# A helical minibinder against DNA N-6-adenine-methyltransferase

The starting design was a 76-residue minibinder that laid its first helix across the target, with support from a loop and its third helix. The target was a DNA N-6-adenine-methyltransferase (Dam) from ecological metagenomes. All structures and outcomes described here were computed, and none was measured.

Target sequence: MDRYWKTPPDLYQRLDAEFHFDHDPCPCPRPEGYNSLVLPWGRMNYCNPPFRKTDGNTHGPTAFVRKAIAEQAEGKSTVLLLPVQSYVNLLLEAGAELRSAGRTRFLEVDTGEPLPGPSPTFLAILKGKTP

Starting binder: QEDEEIILMIRLFQFIARRRRRRRASGDESGSLSEAERREFRRLLRQLERLAREEYPDDPQVQQMIRFFENFYRSQ

Backbone model:
């Protein structure tokens, strides 16, 4: 089941004012058939990936972390909003700047209501390598 | 503070990243954390454990991260 959680608008607005995003690889709602993992990203991306947990989390946050690192090698920057988990090691190896994002209270897409129990989250800032 | 647990976890990860860089650069002759680094890691981990118990006692994500950091510490 795909995750339908929106970034709180005030958080997004603050980030957009700082970074000026031109692309969202995880649009909400997701267009039919859209798979950003196999597509090129923008120049300055905002990525709030699905936090869905399964044992084989191929389409979970780790896949988006790896894609963002691949895009970084192409000179493309990304700000990821992520739960604190072990993939932080991959981000640190890629040279990411990390900031606390607090216990972000995401919004349910269908109801607009805050989801129960906020999760501890962080921002990872991956600056693209200059062309 | 609401961010304190996250800041503690980020700082703990920075020790892990430092050790991984050392192993890559020169092998493992002293690739593990130094004694001073191990003391600071344990101090931060105990702070995280207290904070989690007092403010987030039933948060499975925080408990999973504590076990992850404990396992790392034991491997040093």
């Amino acid at each position: 089941m795909d995750r339908y959680w929106k970034t709180p608008p005030d958080l997004y607005q603050r980030l957009d004012a700082e970074f000026h995003f031109d692309h969202d690889p995880c649009p909400c709602p997701r267009p039919e058939g859209y798979n950003s993992l196999v597509l090129p990203w923008g120049r300055m991306n905002y990525c709030n990936p699905p936090f869905r947990k399964t044992d084989g989390n191929t389409h979970g946050p780790t896949a988006f972390v790896r894609k963002a690192i691949a895009e970084q090698a192409e000179g493309k920057s990304t700000v990821l909003l992520l739960p604190v988990q072990s993939y932080v090691n991959l981000l640190l190896e890629a040279g990411a700047e990390l900031r606390s994002a607090g216990r972000t209270r995401f919004l349910e897409v269908d109801t607009g209501e805050p989801l129960p129990g906020p999760s501890p989250t962080f921002l990872a800032i991956l600056k693209g390598k200059t062309p | 503070q609401e961010d304190e647990e996250i800041i503690l976890m980020i700082r703990l990860f920075q020790f892990i990243a430092r050790r991984r860089r050392r192993r890559r650069a020169s092998g493992d002759e002293s690739g593990s954390l130094s004694e001073a680094e191990r003391r600071e890691f344990r101090r931060l981990l105990r702070q995280l454990e207290r904070l989690a118990r007092e403010e987030y006692p039933d948060d499975p994500q925080v408990q999973q991260m504590i076990r992850f950091f404990e396992n790392f510490y034991r491997s040093q």

Near the beginning of helix 1, the binder's Asp3, Ile6 and Ile10 lay on the target strand running from Leu98 to Gly102. Farther along, its Phe13, Ala17, Arg20 and Arg24 followed the target helix spanning Ser86 to Glu93. The binder's Glu5 and Asp59 formed salt bridges with the target's Arg103. Each variant was made from, and compared with, the incumbent, meaning the best design so far.

## Helix 1 and the support from helix 3

The first variant put asparagine in place of the binder's Phe13 and serine in place of its Phe68. Both rings had touched the target's Ser86, and Phe13 also its Val88 and Asn89. Much weaker binding was computed, with no reliable pose. Small polar side chains probably left this surface uncovered, though the two losses could not be separated.

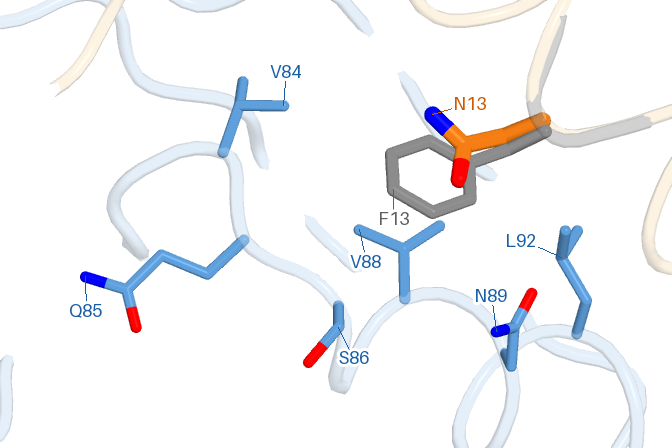
Asparagine in place of Phe13, overlaid on the earlier pose near the target's Ser86, Val88 and Asn89, with the old side chain gray, the new orange and target residues blue. Here and below, any dashes link polar atoms that lie close in one sampled model; the text counts only contacts that most of the models share.

Next came tyrosine in place of the binder's Asp3, valine in place of Ile6 and alanine in place of Phe68. Asp3 had touched the target's Ser100, Ile6 its Ser100, Gly102, Pro120 and Thr121, and Phe68 its Ser86. Predicted binding deteriorated, and the binder's placement became uncertain. Any of the three could have been responsible.

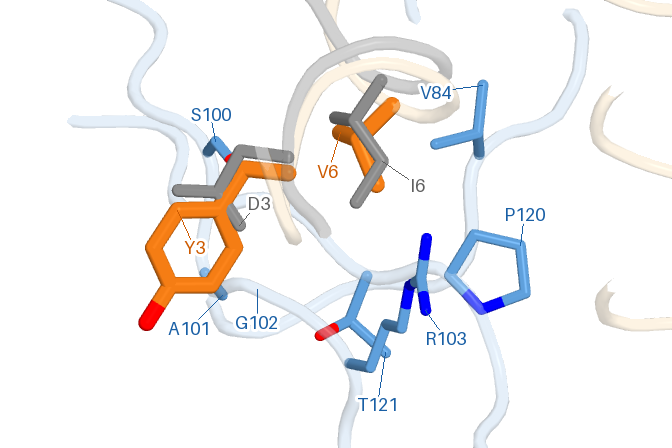
Valine in place of Ile6 and tyrosine in place of Asp3, by the target's Ser100, Gly102 and Pro120.

Serine in place of the binder's Ile7, which grazed the target's Ser100, was paired with asparagine in place of Arg20, which formed a salt bridge with the target's Glu93. Against the incumbent, the pair conferred diminished predicted binding. No dependable pose emerged. Losing the charge pair, or weakening the helix with two poorer helix formers, might have explained this.

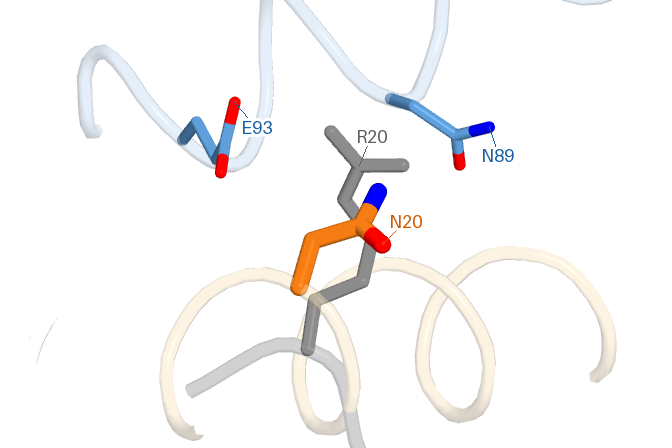
Asparagine in place of Arg20, near the target's Asn89 and Glu93.

Tyrosine was then tried in place of the binder's Phe68, which rested on the target's Ser86. The modelled association seemed to improve, and this variant became the incumbent. The ring kept its packing and gained a hydrogen bond to the target's Asn89. The added hydroxyl apparently suited a surface where polar partners lay beside the ring.

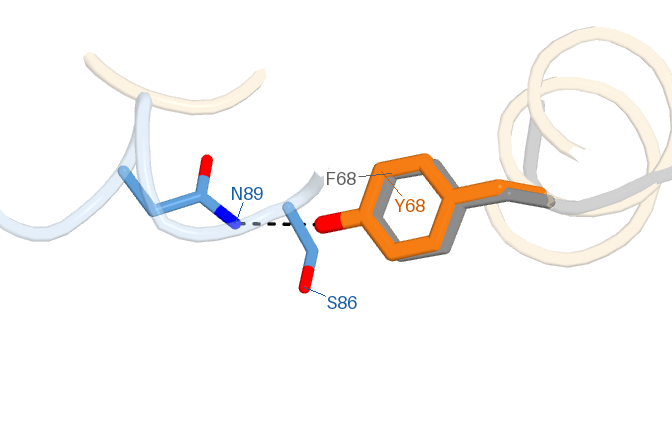
Tyrosine in place of Phe68, beside the target's Ser86 and Asn89.

Another variant put lysine in place of the binder's Ile6 and Ile16, and tryptophan in place of Tyr68. Ile6 had lain on the target's Ser100, Gly102 and Pro120, Ile16 had brushed its Asn89, and Tyr68 had contacted its Ser86 and Asn89. Computed binding was far weaker, with no settled pose. Burying a charge at position 6 was one plausible cause, and losing the hydroxyl at 68 another.

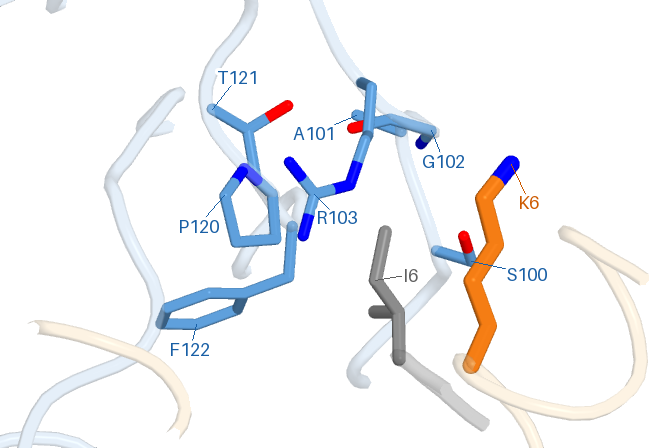
Lysine in place of Ile6, superimposed on the earlier pose by the target's Ser100, Gly102 and Pro120.

Tyrosine in place of the binder's Phe13 added a hydroxyl to the ring lying on the target's Ser86, Val88 and Asn89. Predicted binding deteriorated sharply, and the complex could not be modelled with confidence. With the rest of this binder unchanged, the hydroxyl may have lacked room or a partner.

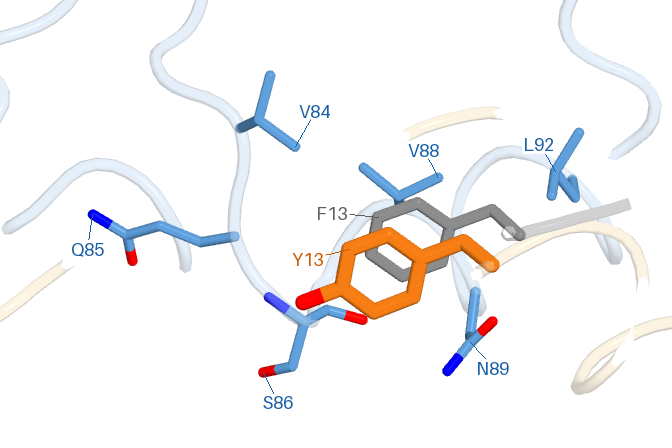
Tyrosine in place of Phe13, among the target's Ser86, Val88 and Asn89.

## The charged edges and the strand contact

Asparagine in place of the binder's Arg20 returned, now with glutamate in place of Arg24. Both arginines had paired with the target's Glu93, and Arg20 also touched its Asn89. Predicted binding was about the same, and the incumbent stayed. Asn20 made no lasting contact, while Glu24 sat near the like charge of Glu93. These salt bridges evidently mattered little, perhaps because water screened them. That cast suspicion on Ser7 in the earlier pairing, although the background differed.

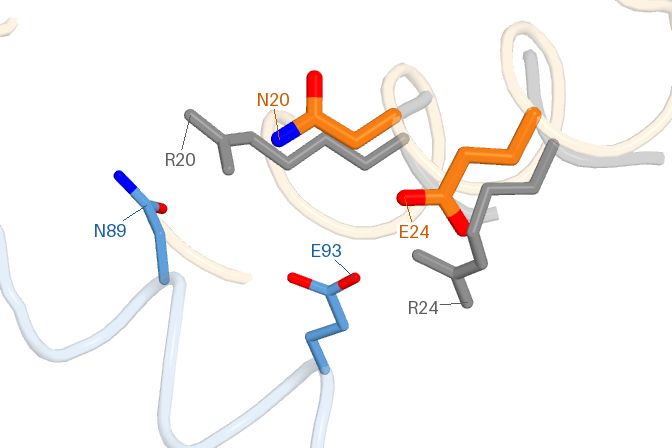
Asparagine in place of Arg20 and glutamate in place of Arg24, near the target's Asn89 and Glu93.

The next variant had leucine in place of the binder's Ile6, asparagine in place of Ile16 and isoleucine in place of Gln61. Ile6 had covered the target's Ser100, Gly102 and Pro120, Ile16 had skimmed its Asn89, and Gln61 had hydrogen-bonded to the backbone of its Val84 and Pro120. The modelled association seemed to deteriorate greatly, leaving no trustworthy pose. Isoleucine could not supply glutamine's hydrogen bonds, but leucine's different branching or Asn16 might equally have hurt.

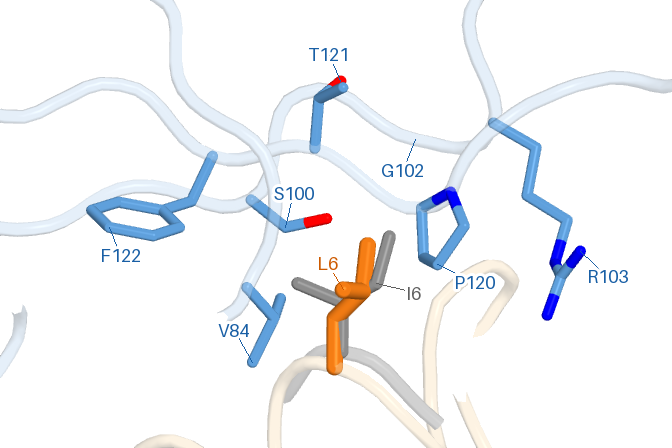
Leucine in place of Ile6, near the target's Ser100, Gly102 and Pro120.

Phenylalanine was tried in place of Tyr56, a binder loop residue resting against the target's Arg103. Computed binding was essentially unaltered, and the replacement was not kept. The new ring packed on the same arginine, suggesting that the hydroxyl had contributed little.

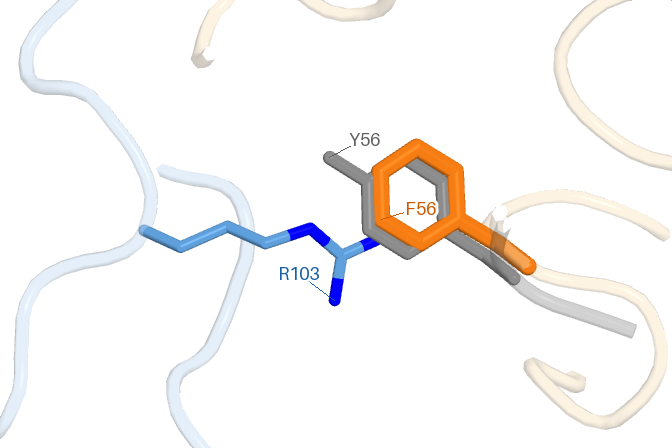
Phenylalanine in place of Tyr56, against the target's Arg103.

In the same loop, glutamate in place of the binder's Asp59 lengthened the side chain that paired with the target's Arg103. Predicted binding deteriorated. The salt bridge survived, and the binder's Phe13 even gained contact with the target's Val84, so the contacts did not explain the loss. The shorter aspartate may have suited the loop's geometry better.

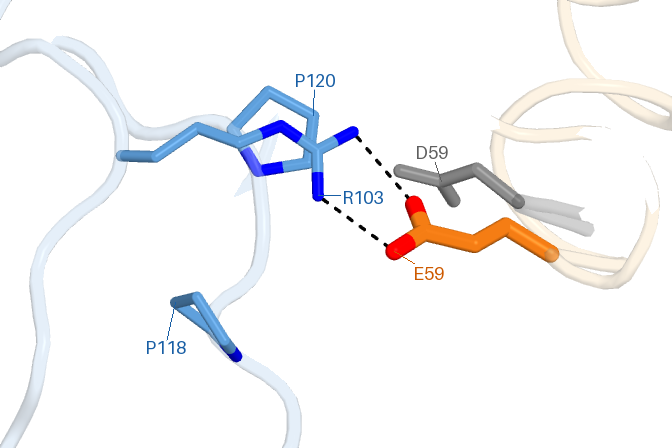
Glutamate in place of Asp59, near the target's Arg103, Pro118 and Pro120.

## The binding face of helix 1

Glycine in place of the binder's Asp3, by now hydrogen-bonded to the target's Ser100, accompanied lysine in place of Phe13, which lay on the target's Ser86, Val88 and Asn89. Relative to the incumbent, they conferred greatly diminished predicted binding. No convincing pose was found. A flexible, charged chain was probably a poor substitute for the ring, though glycine's share was not isolated.

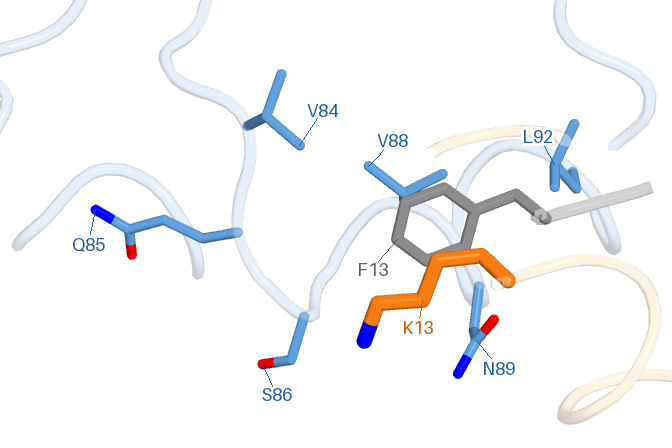
Lysine in place of Phe13, by the target's Ser86, Val88 and Asn89.

Valine in place of the binder's Ile6 was then combined with tyrosine in place of Phe13. The isoleucine had contacted the target's Ser100, Gly102 and Pro120, and the phenylalanine its Ser86, Val88 and Asn89. The modelled association seemed to improve, and both replacements were carried forward.

Val6 kept those contacts and added the target's Thr121. Tyr13 reached the target's Val84 and Gln85 and hydrogen-bonded to the Ser86 backbone. The binder's Glu2 engaged the target's Gly102 and Arg103, while its Met65 and Tyr68 each lost some packing. Since Tyr13 alone had fared badly on the same incumbent, the smaller valine apparently let the helix settle so that the hydroxyl found a partner.

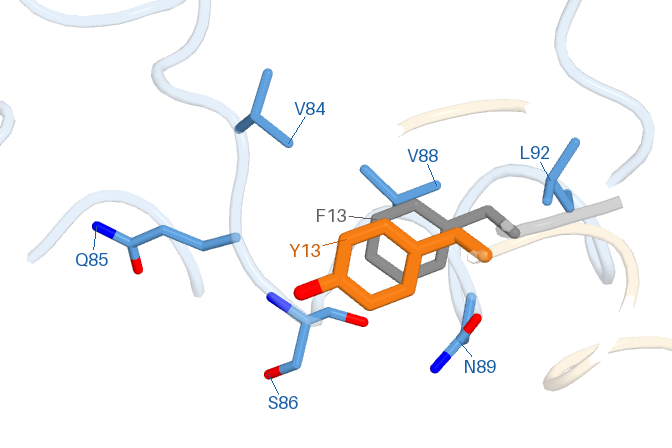
Tyrosine in place of Phe13, near the target's Val84, Gln85, Ser86 and Val88.

Tyrosine in place of the binder's Asp3, which hydrogen-bonded to the target's Ser100, came next, with histidine in place of Arg24, a partner of the target's Glu93. Much weaker binding was computed, and the pose was unresolved. Because Arg24 had proved replaceable earlier, a bulky ring crowding the strand was the likelier cause.

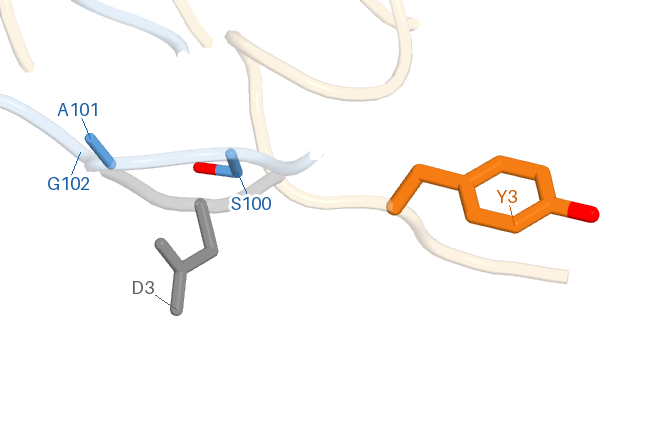
Tyrosine in place of Asp3, laid onto the earlier pose beside the target's Ser100, Ala101 and Gly102.

A further variant put glycine in place of the binder's Asp3, histidine in place of Ala17 and glutamine in place of Met65. These had touched the target's Ser100, Leu92 and Val84, respectively. Predicted binding remained comparable, so the incumbent stood. His17 reached the target's Leu92 and Glu93, and Gln65 stayed on its Val84. Gly3 lost the hydrogen bond, and the binder's Glu2 and Val6 left the target's Gly102. Gains and losses may have cancelled.

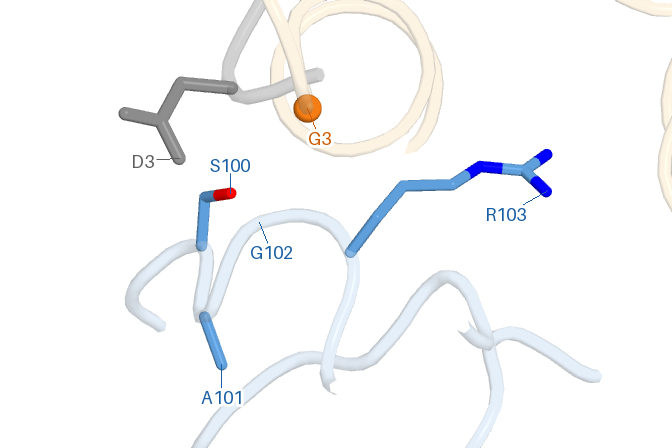
Glycine in place of Asp3, by the target's Ser100, Gly102 and Arg103.

Histidine in place of the binder's Ala17 and glutamine in place of Met65, at the target's Leu92 and Val84, were tried again with serine in place of Glu35, a helix 2 residue without steady target contact. Against the incumbent, this set conferred greatly improved predicted binding, and all three were adopted.

His17 and Gln65 kept their predecessors' partners, and Ser35 stayed off the interface. The binder's Ile10 gained the target's Arg99, Tyr68 regained its Ser86, and Tyr13 added a hydrogen bond to its Gln85 backbone, although Val6 and Tyr13 shed some packing. Retaining Asp3 may have let a benefit emerge, but an indirect effect of Ser35 could not be excluded.

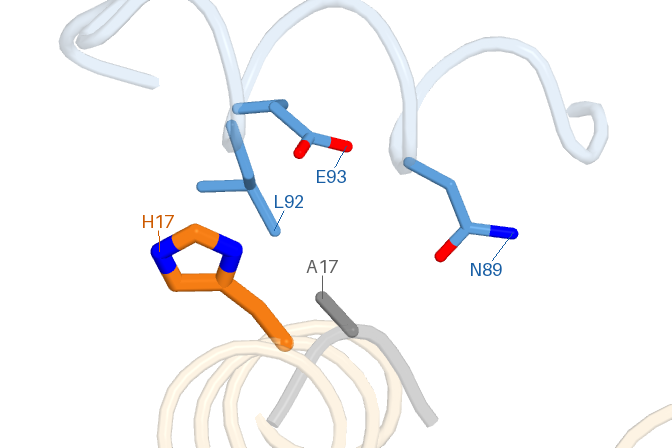
Histidine in place of Ala17, near the target's Asn89, Leu92 and Glu93.

Aspartate in place of the binder's Ile10, which packed against the target's Leu98 and Arg99, was paired with leucine in place of Ile16, which grazed the target's Asn89. The modelled association seemed to deteriorate markedly. The binder shifted: Asp10 hydrogen-bonded to the target's Ser100 backbone, Leu16 met its Leu92, and the binder's Glu2 lost its hold on the target's Gly102 and Arg103. Exchanging a nonpolar contact for a charge probably displaced the helix, though Leu16 may have contributed.

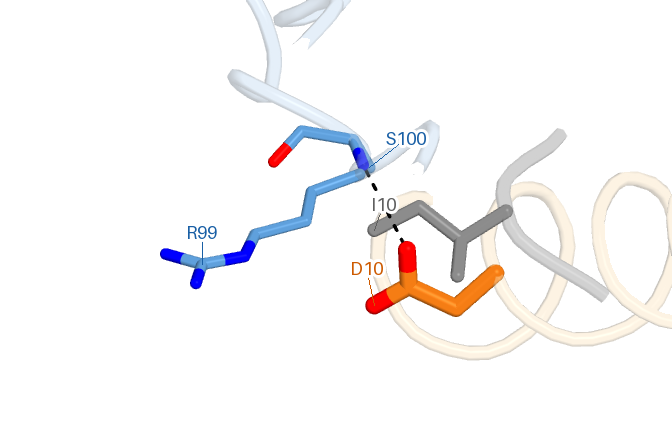
Aspartate in place of Ile10, by the target's Arg99 and Ser100, with the old binder laid onto the new pose.

Threonine in place of the binder's Ile7, at the fringe of the target's Ser100, came with tryptophan in place of His17, which rested on the target's Leu92. Computed binding was far weaker. Thr7 remained marginal, and Trp17 kept Leu92 while hydrogen-bonding to the target's Glu93. However, the binder's Glu2, Ile10 and Gln65 lost contacts with the target's Arg105, Arg99 and Val84, respectively. The large ring may have tilted the helix, or Ile7 may have supported the binder's fold.

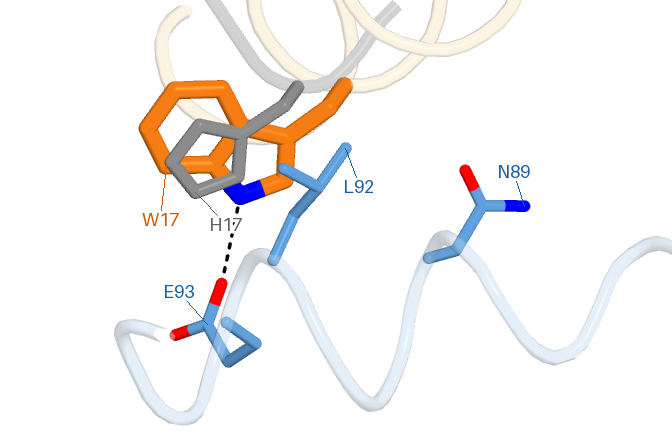
Tryptophan in place of His17, near the target's Asn89, Leu92 and Glu93.

## The arginine site and the centre of the interface

Leucine in place of the binder's Asp59 removed a charge paired with the target's Arg103. Predicted binding deteriorated. Leu59 packed on the target's Pro120 instead, and the binder's Val6 and Ile7 gained contacts, but its Glu2 let go of the target's Gly102 and Arg103. Given the glutamate result, this site seemed to favor both aspartate's charge and its short reach.

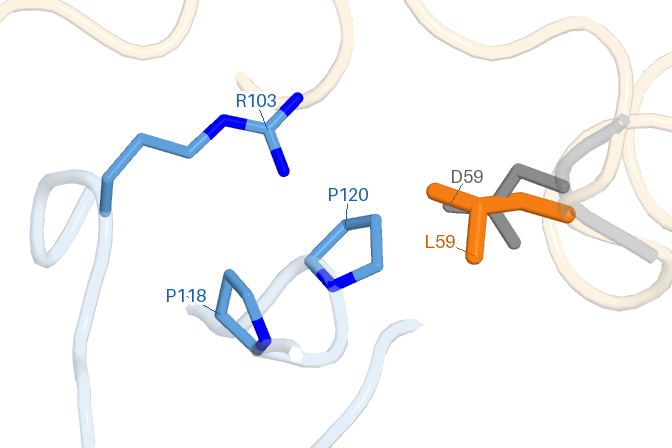
Leucine in place of Asp59, near the target's Arg103, Pro118 and Pro120.

Lysine was tried in place of the binder's Tyr13, which packed on the target's Ser86, Val88 and Asn89 and hydrogen-bonded to its Gln85 and Ser86 backbone. Judged against the incumbent, it conferred greatly diminished predicted binding, without a credible pose. This single replacement suggested that lysine could not reproduce the ring's broad, rigid contact.

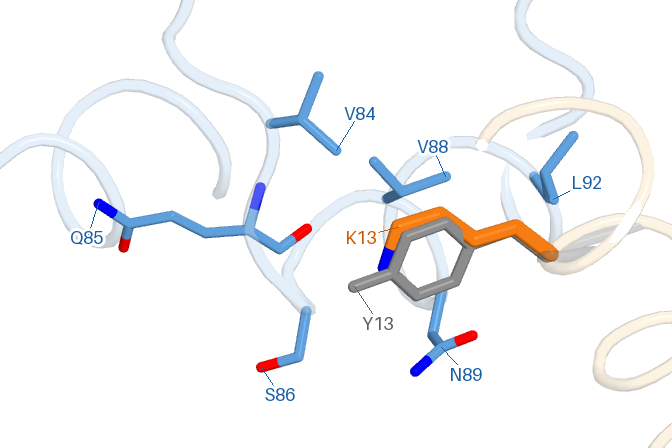
Lysine in place of Tyr13, overlaid on the earlier pose near the target's Gln85, Ser86, Val88 and Asn89.

## What the target favors

The best design carried Val6, Tyr13, His17, Ser35, Gln65 and Tyr68. It was predicted to bind far better than the starting design, with a confidently modelled interface.

Final binder: QEDEEVILMIRLYQFIHRRRRRRRASGDESGSLSSAERREFRRLLRQLERLAREEYPDDPQVQQQIRYFENFYRSQ

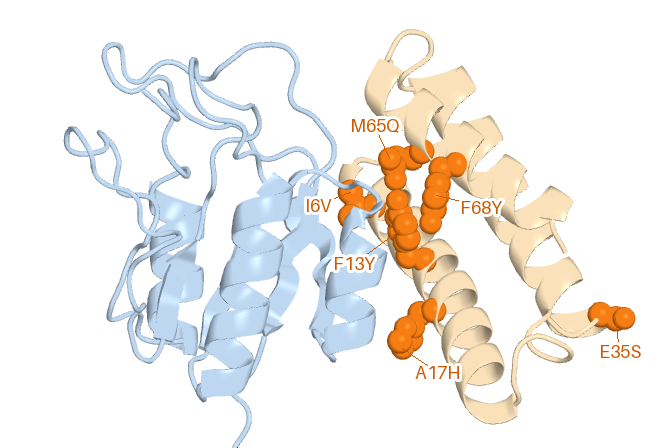
The whole final complex, with the target pale blue, the binder pale orange and side chains differing from the start as orange spheres.

The predictions favored an aromatic ring at binder position 13, over the target's Ser86, Val88 and Asn89, with tyrosine helping only alongside the compact Val6. They also favored tyrosine at binder position 68, hydrogen-bonding to the target's Asn89. Along the target's strand, the preferred binder residues were a small polar Asp3 and nonpolar Val6 and Ile10. The target's Arg103 was best served by the binder's short, acidic Asp59, with Glu2, Glu5 and either tested ring at 56 nearby. The binder's His17 and Gln65 suited the target's Leu92 and Val84, though neither earned individual credit.

The predictions argued against lysine at binder position 13 and glutamate or leucine at 59. Less certainly, because other replacements came along, they disfavored charges at 6 or 10, bulky rings at 3 or 17, and small polar residues at 7. Salt bridges to the target's Glu93 appeared dispensable, and a new contact was of little value when the binder's established contacts loosened elsewhere.